The binder covers a surface of bacterial ribosome-binding factor A made up of a helix near the end of the chain, the neighbouring strands and part of an early helix. It is a mixed surface, with aromatic and aliphatic side chains lying among charged ones. All structures and binding effects described here are computed, and none has been measured.

The target sequence: MEYKRADRVADVLQRTIAELLYRRVRDPRLTKITITGVKLSDDLRYAKVFYCMTGTVEERDQAAAALDKATPFIRREVGQRVHMKYLPTLTFLYDESFDYGEKIERLLHELRHDE

The starting 94-residue minibinder: GPNPLSFEKIDKIYEKYLNSVKNLNDLRDFLKEMGYSDKEVELILSDVKEKFGLKSYGEEFSEEIAFSVKRLVRFFMFQAKKRRAEYLKELAKQ

Co-folded model of the target and the binder:
């Protein structure tokens, strides 16, 4: 399967959004968020922005609410940095697959300590 | 272990594998280039194989599994960058 235009643009969006969260967003509920992936629809109009964070269930709930409130700001800032025919809508989704990666890291840590 | 991979090397490996991991053997190659030991690679591949119900290391990933593994590859890239950043912070204290 060839590397699609949507995938190339999604990679640009991922880097842009991650930088915005790090440099421009001051909400303390969002400081622990890591952007793990972006999936952009083929028509380039809809972007699923996957993220993870460490924290309690309450902290994750607060971060989700803060992301919802910050979405219009983030979308506007993306539009200023990425020149696109259509500025996609952004939906932030918690990345359950990233929890799996963290499980793997815990297993590796145990392996190193058992040696 | 040896010093963490440089940011440039991590980016080159990630770009090489970003859209190229189609089975567990591809994932093995990526993990080896990222500097995981043979024991660590075996543990990761065994767990991934069980998680996705794969029959062999050469079995081509379904589209759904490939997307999940693509995000896992990105996770390992982030971990490598985290280790490099921590290494540089420790050097800066000298």
């Amino acid at each position: 399967m060839e590397y699609k235009r949507a995938d190339r643009v999604a990679d640009v969006l991922q880097r842009t959004i991650a930088e915005l969260l790090y440099r421009r967003v001051r909400d303390p509920r969002l400081t622990k968020i890591t952007i793990t992936g972006v999936k952009l629809s083929d028509d380039l109009r809809y972007a699923k922005v996957f993220y993870c964070m460490t924290g309690t269930v309450e902290e994750r709930d607060q971060a989700a609410a803060a992301l919802d409130k910050a979405t219009p700001f983030i979308r506007r800032e993306v539009g200023q940095r990425v020149h696109m025919k259509y500025l996609p809508t952004l939906t932030f989704l918690y990345d359950e697959s990233f929890d799996y990666g963290e499980k793997i890291e815990r297993l590796l840590h145990e392996l190193r300590h058992d040696e | 272990g040896p010093n963490p991979l440089s940011f440039e090397k991590i980016d080159k490996i990630y770009e090489k594998y970003l859209n190229s991991v189609k089975n567990l053997n591809d994932l093995r190659d990526f993990l080896k280039e990222m500097g995981y030991s043979d024991k660590e690679v075996e543990l990761i591949l065994s767990d991934v194989k069980e998680k996705f119900g794969l029959k062999s290391y050469g079995e081509e990933f379904s589209e759904e599994i490939a997307f999940s593994v693509k995000r896992l590859v990105r996770f390992f890239m982030f971990q490598a960058k985290k280790r490099r950043a921590e290494y540089l912070k420790e050097l800066a204290k000298q």

The binder meets this surface mainly through its third and fourth helices. Every replacement is made in the binder, and each mutant is compared with the incumbent, the best design up to that point.

How would binding shift if the binder took on D47E and Q79S?

Prediction: It would probably not shift, so the starting design stays. In the third helix, E47 keeps the salt bridge to target K103 and a backbone hydrogen bond with Y100, but trades its other Y100 contacts for packing on L107. In the fourth, S79 hydrogen-bonds to target E105, where glutamine packed. Both replacements seem to exchange contacts of similar worth.

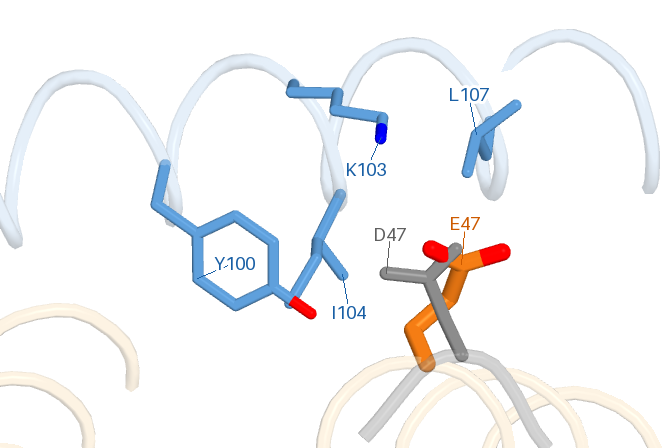
D47E, with the old side chain in gray, the new one in orange and target Y100, K103, I104 and L107 in blue. In every panel, a dashed line is a polar contact in that particular model; the text goes by what most predictions agree on, which may be fewer bonds.

Would you expect E40A with R83E to help the binder engage the target?

Prediction: No, the pair should hinder engagement. E40, in the third helix, packs on target L108 and forms a salt bridge with R112, whereas alanine only grazes L108 and L111. In the fourth helix, E83 puts a negative charge near target E105. Lost contact and repulsion are both plausible causes, and this mutant cannot separate them.

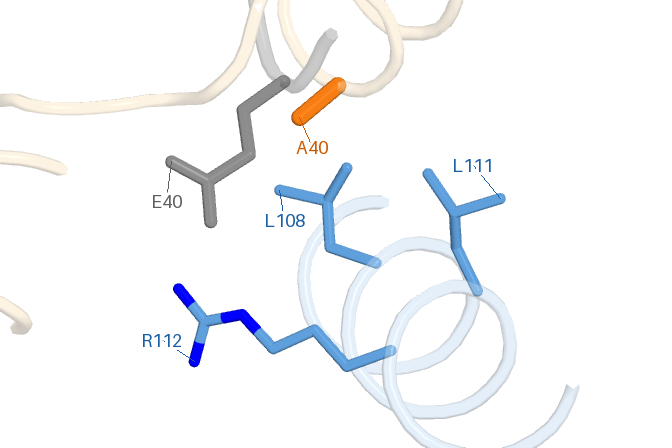
E40A beside target L108, L111 and R112.

Is the interaction likely to be reinforced by K51R?

Prediction: No, it is likely left as is. Lysine and arginine both rest against target Y100 from the third helix. Each offers the ring a long, positively charged side chain, which may make them interchangeable here.

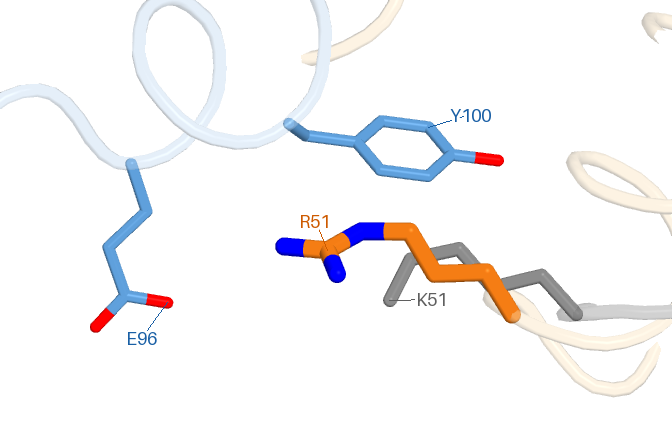
K51R near target E96 and Y100.

What does R71A do to affinity?

Prediction: It leaves affinity about unchanged. R71, in the fourth helix, makes a salt bridge with target D95 and a hydrogen bond to S97, while alanine hardly reaches either. Perhaps those bonds repay little more than the cost of taking the polar groups out of water.

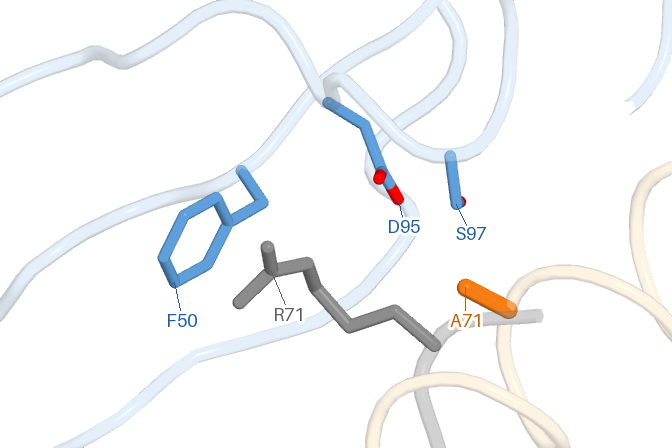
R71A with target F50, D95 and S97.

How does the mutant with N19W and R83Y bind compared with the incumbent?

Prediction: It binds much as the incumbent does. Loop residue N19 touches target Y3; tryptophan adds a backbone hydrogen bond there and spreads onto D7 and D11. Y83 hydrogen-bonds to target E105, which arginine only brushed. The extra contacts bring no evident benefit.

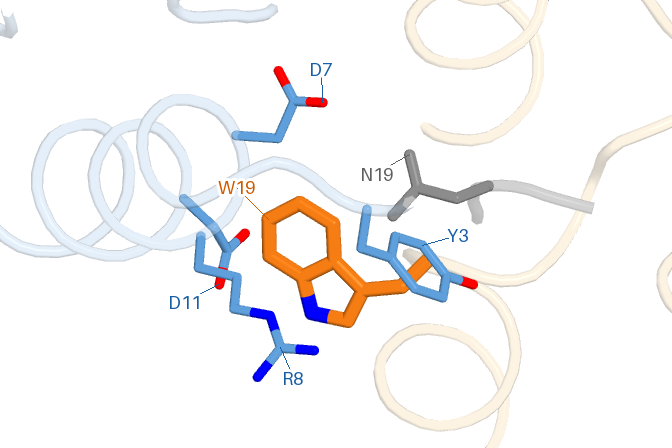
N19W alongside target Y3, D7, R8 and D11.

If we make F78H, do we lose affinity?

Prediction: No, affinity is kept. F78, in the fourth helix, lies against target T34 and F98. Histidine loses T34 but stays on F98, which suggests that a smaller, more polar ring is enough here.

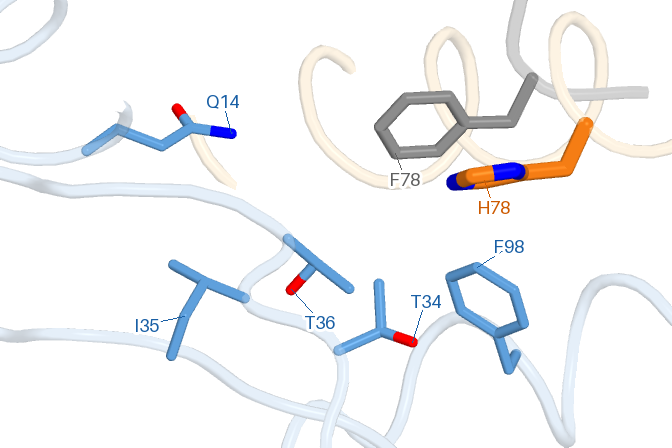
F78H near target T34, T36 and F98.

How would binding shift if the binder took on R74M?

Prediction: It would probably strengthen greatly, and this mutant becomes the incumbent. R74, in the fourth helix, forms a salt bridge with target D11, hydrogen-bonds to Q14 and packs on T36. Methionine gives up the polar bonds, keeps T36 and gains F98. A flexible, nonpolar side chain presumably suits the space beside that aromatic ring better than a charge, which is costly to shield from water.

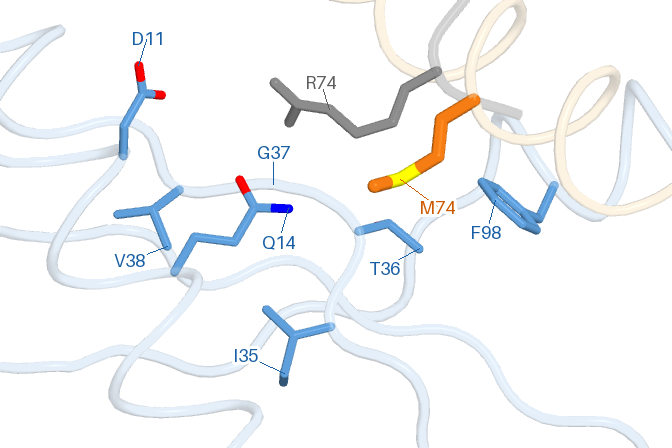
R74M among target D11, Q14, T36 and F98.

Would you expect V48I with M74H to help engagement?

Prediction: No, they should hinder it. In the third helix, I48 still packs on target Y100 and adds I104, but loses valine's backbone hydrogen bond with Y100. H74 keeps target T36 and loses F98. That fits a preference for nonpolar packing at 74, although V48I may share the blame.

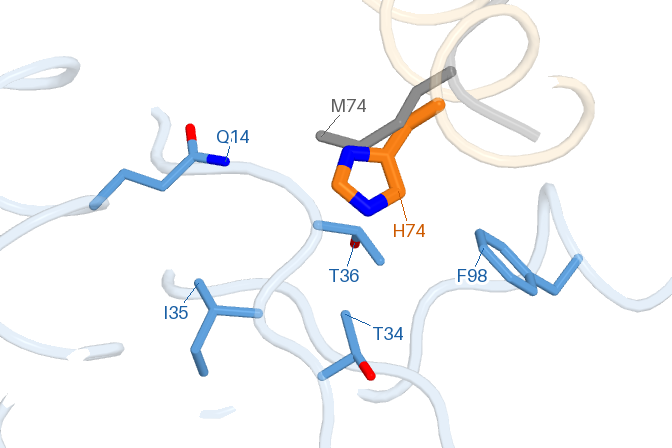
M74H near target Q14, T36 and F98.

Is the interaction likely to be reinforced by I44M?

Prediction: No, it likely stays as it is. Both side chains pack from the third helix onto target I104 and L108. This hydrophobic patch appears to accept a branched or an unbranched partner.

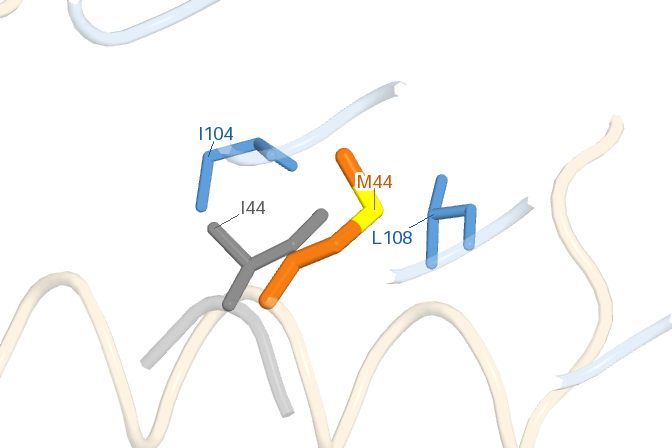
I44M against target I104 and L108.

What does K70G do to affinity?

Prediction: It lowers affinity sharply. Neither residue holds a steady target contact in this comparison, so direct contacts do not explain the drop. Glycine favors helices poorly and may loosen the fourth helix. Elsewhere, binder Y36 loses its hydrogen bond to target E105, and binder I44 and V48 come off target I104 and Y100, consistent with a wider disturbance.

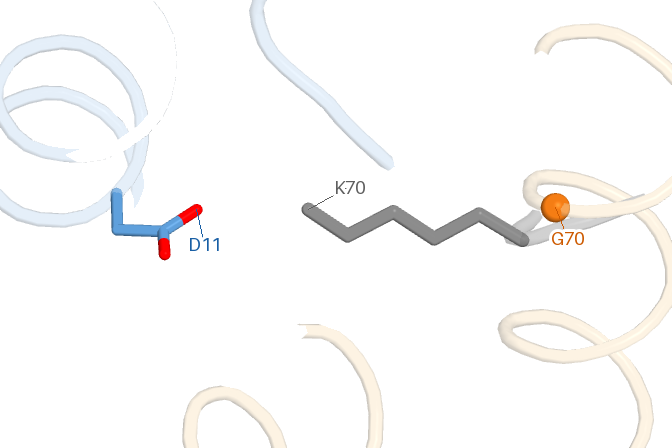
K70G near target D11.

How does the F67E mutant bind compared with the incumbent?

Prediction: It binds more weakly. F67, in the fourth helix, packs on K39 and F50 in the target's strands. Glutamate makes no lasting contact, and the binder shifts position. The ring probably anchors this end of the helix in a way that a carboxylate cannot, even with a target lysine in the area.

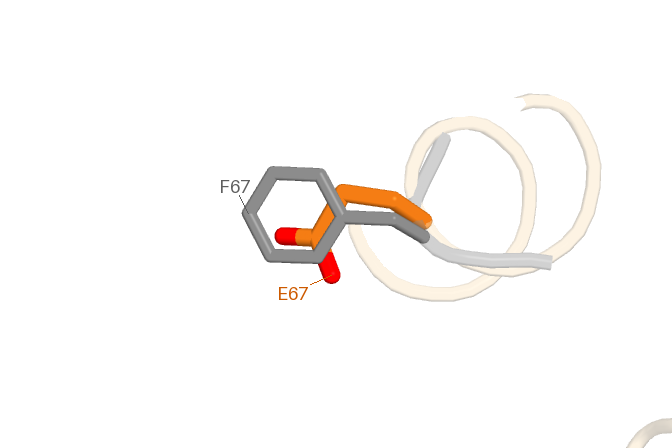
F67E, with the old binder laid onto the new pose and no target residue close enough to be drawn.

If we make F75S, do we lose affinity?

Prediction: Yes, affinity falls. From the fourth helix, F75 covers target F98, G101, E102 and E105. Having no side chain, G101 leaves room for a broad ring to lie close to the target helix. Serine reaches only F98 and G101, and likely leaves that space underfilled.

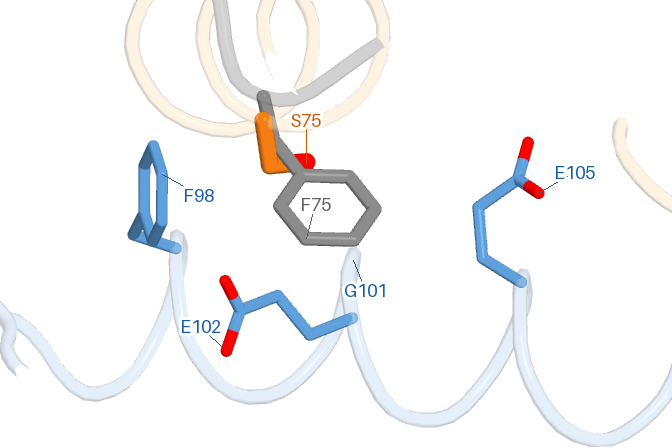
F75S facing target F98, G101, E102 and E105.

How would binding shift if the binder took on V48A and M74K?

Prediction: It would likely weaken. A48 keeps the backbone hydrogen bond with target Y100 but no longer packs on it. K74 touches target T36 and hydrogen-bonds to the backbone of I35, yet misses F98, as arginine and histidine did. Either loss of packing could be responsible.

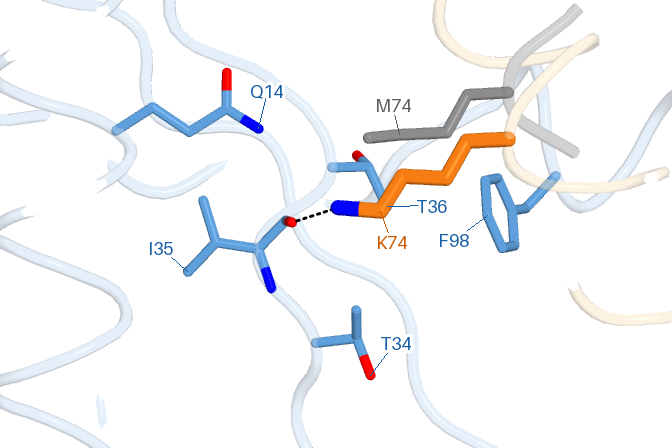
M74K near target I35, T36 and F98.

Would you expect E40Q to help engagement?

Prediction: No, engagement seems unaffected. Glutamine keeps the packing on target L108 without the salt bridge to R112. The charge at binder position 40 therefore looks dispensable.

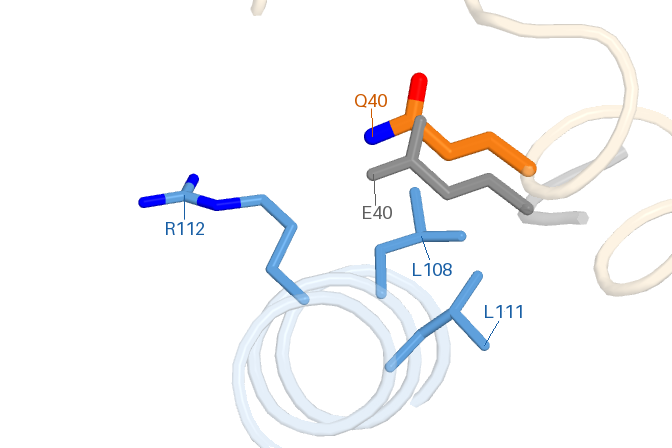
E40Q beside target L108, L111 and R112.

Is the interaction likely to be reinforced by V48A with Q79H?

Prediction: No, it is likely undermined. H79 keeps the packing on target E105 and adds a hydrogen bond, while A48 again stops packing on target Y100. V48A now appears in two mutants predicted to be weaker, which casts suspicion on it, though it has not been tested alone.

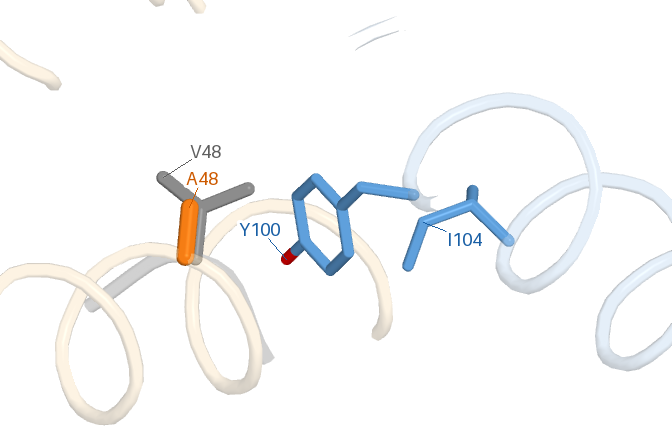
V48A near target Y100 and I104.

What does N19G do to affinity?

Prediction: It leaves affinity essentially where it was. In the incumbent, this loop residue has no steady hold on the target, and glycine has none either. With tryptophan also tolerated earlier, the position seems to contribute little.

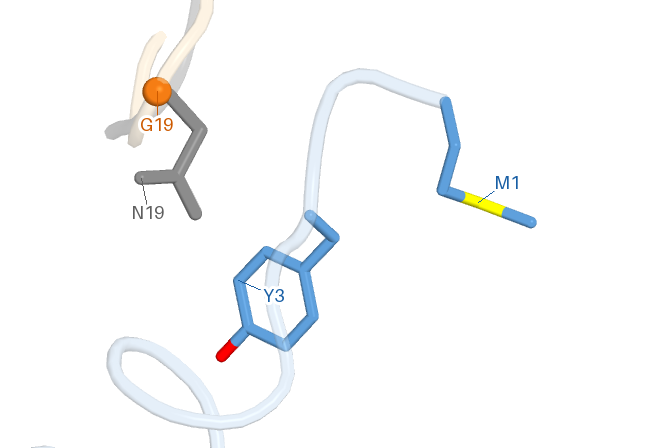
N19G near target M1 and Y3.

How does the R83E mutant bind compared with the incumbent?

Prediction: It binds more weakly. In the incumbent, R83 forms a salt bridge with target E105, and glutamate makes no stable contact. Since tyrosine was tolerated alongside N19W, the trouble may be an acid near E105 more than the missing arginine. R83E could thus also account for the earlier result with E40A.

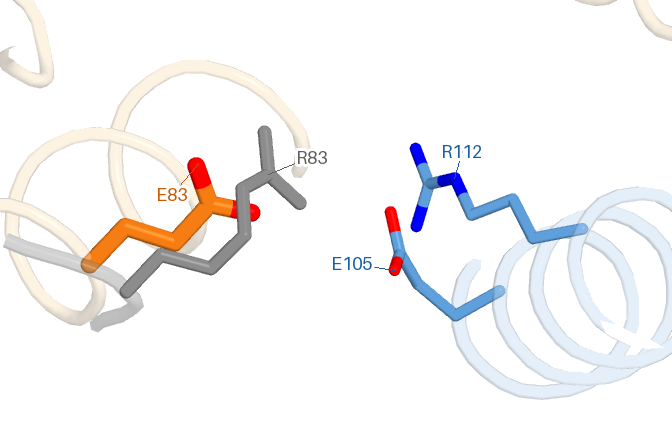
R83E near target E105 and R112.

If we make D47K and S68E, do we lose affinity?

Prediction: No, we gain it, and this mutant becomes the incumbent. K47 keeps a backbone hydrogen bond with target Y100, gives up aspartate's other contacts there and packs on L107. In the fourth helix, S68 skims target S97, and E68 has no steady partner. Elsewhere, binder K70 pairs with target D11, F67 reaches target V38 and L72 reaches target S97, while V48 leaves Y100. E47 also reached L107 without a predicted gain, so that contact is an incomplete explanation, and neither replacement can take the credit alone.

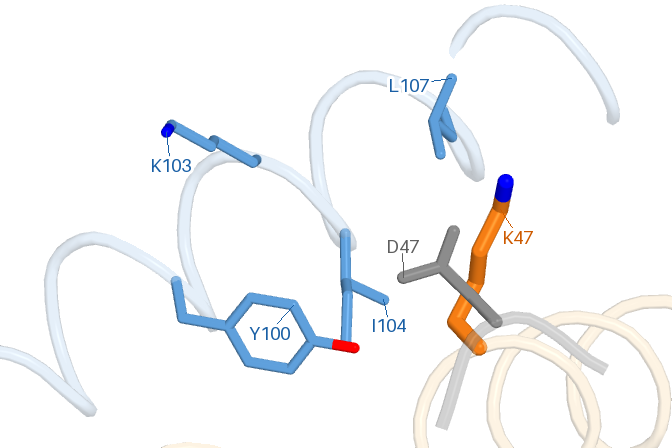
D47K with target Y100, K103, I104 and L107.

How would binding shift if the binder took on Y36T and F75H?

Prediction: It would likely weaken severely. The binder's loop residue Y36 hydrogen-bonds to target E105 and packs on L108, and the shorter threonine does neither. H75 still touches target F98, G101 and E102 and hydrogen-bonds to the G101 backbone, but loses E105, as serine did. Both replacements remove a large aromatic side chain from around E105, and their separate costs are unknown.

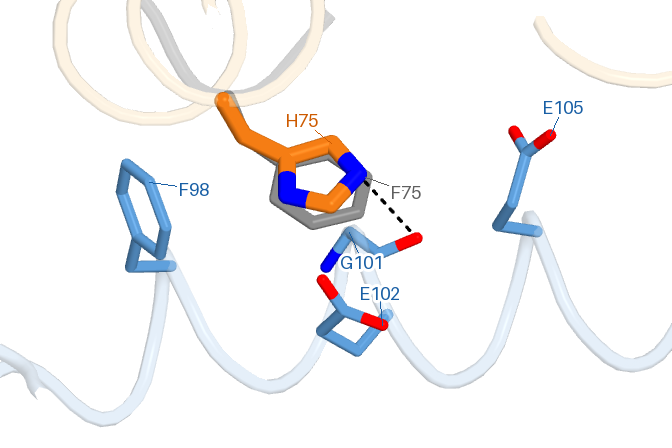
F75H facing target F98, G101, E102 and E105.

The best design overall carries R74M, D47K and S68E. It is predicted to bind far better than the starting design, and its interface is modelled with confidence.

Its sequence: GPNPLSFEKIDKIYEKYLNSVKNLNDLRDFLKEMGYSDKEVELILSKVKEKFGLKSYGEEFSEEIAFEVKRLVMFFMFQAKKRRAEYLKELAKQ

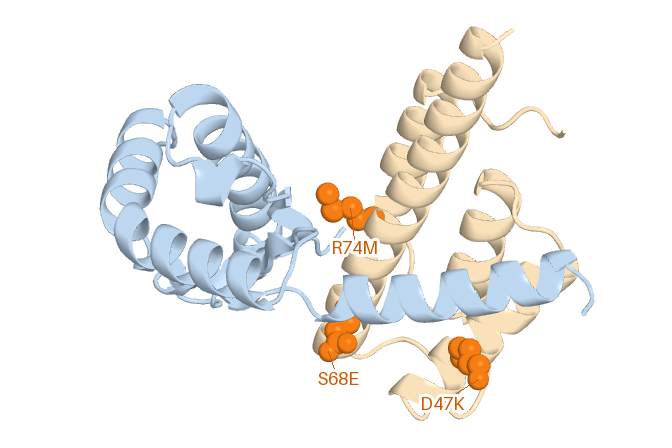
The final complex, with the target in pale blue, the binder in pale orange and the side chains that differ from the start as orange spheres.

Against this target, the predictions favor nonpolar packing from the binder's fourth helix. Position 74 does best with methionine against target T36 and F98, the clearest predicted gain from a single replacement. Position 75 favors phenylalanine over target G101 and its neighbours, and position 67 favors phenylalanine on target K39 and F50. Along the target helix, the models support keeping binder Y36 against E105 and L108, a hydrophobic residue at 44, valine at 48, and K47 together with E68. The evidence for 36, 47, 48 and 68 comes only from paired replacements.

The predictions argue against glycine at binder position 70, an acid at 67 or 83, a small polar residue at 75, and probably charged or polar residues at 74. They are tolerant of the replacements tried at 19, 51, 71 and 78, and of glutamine at 40. The salt bridges from binder 40, 71 and 74 can each be given up without a predicted loss, so the models favor securing the nonpolar contacts and an intact fourth helix before adding charge pairs.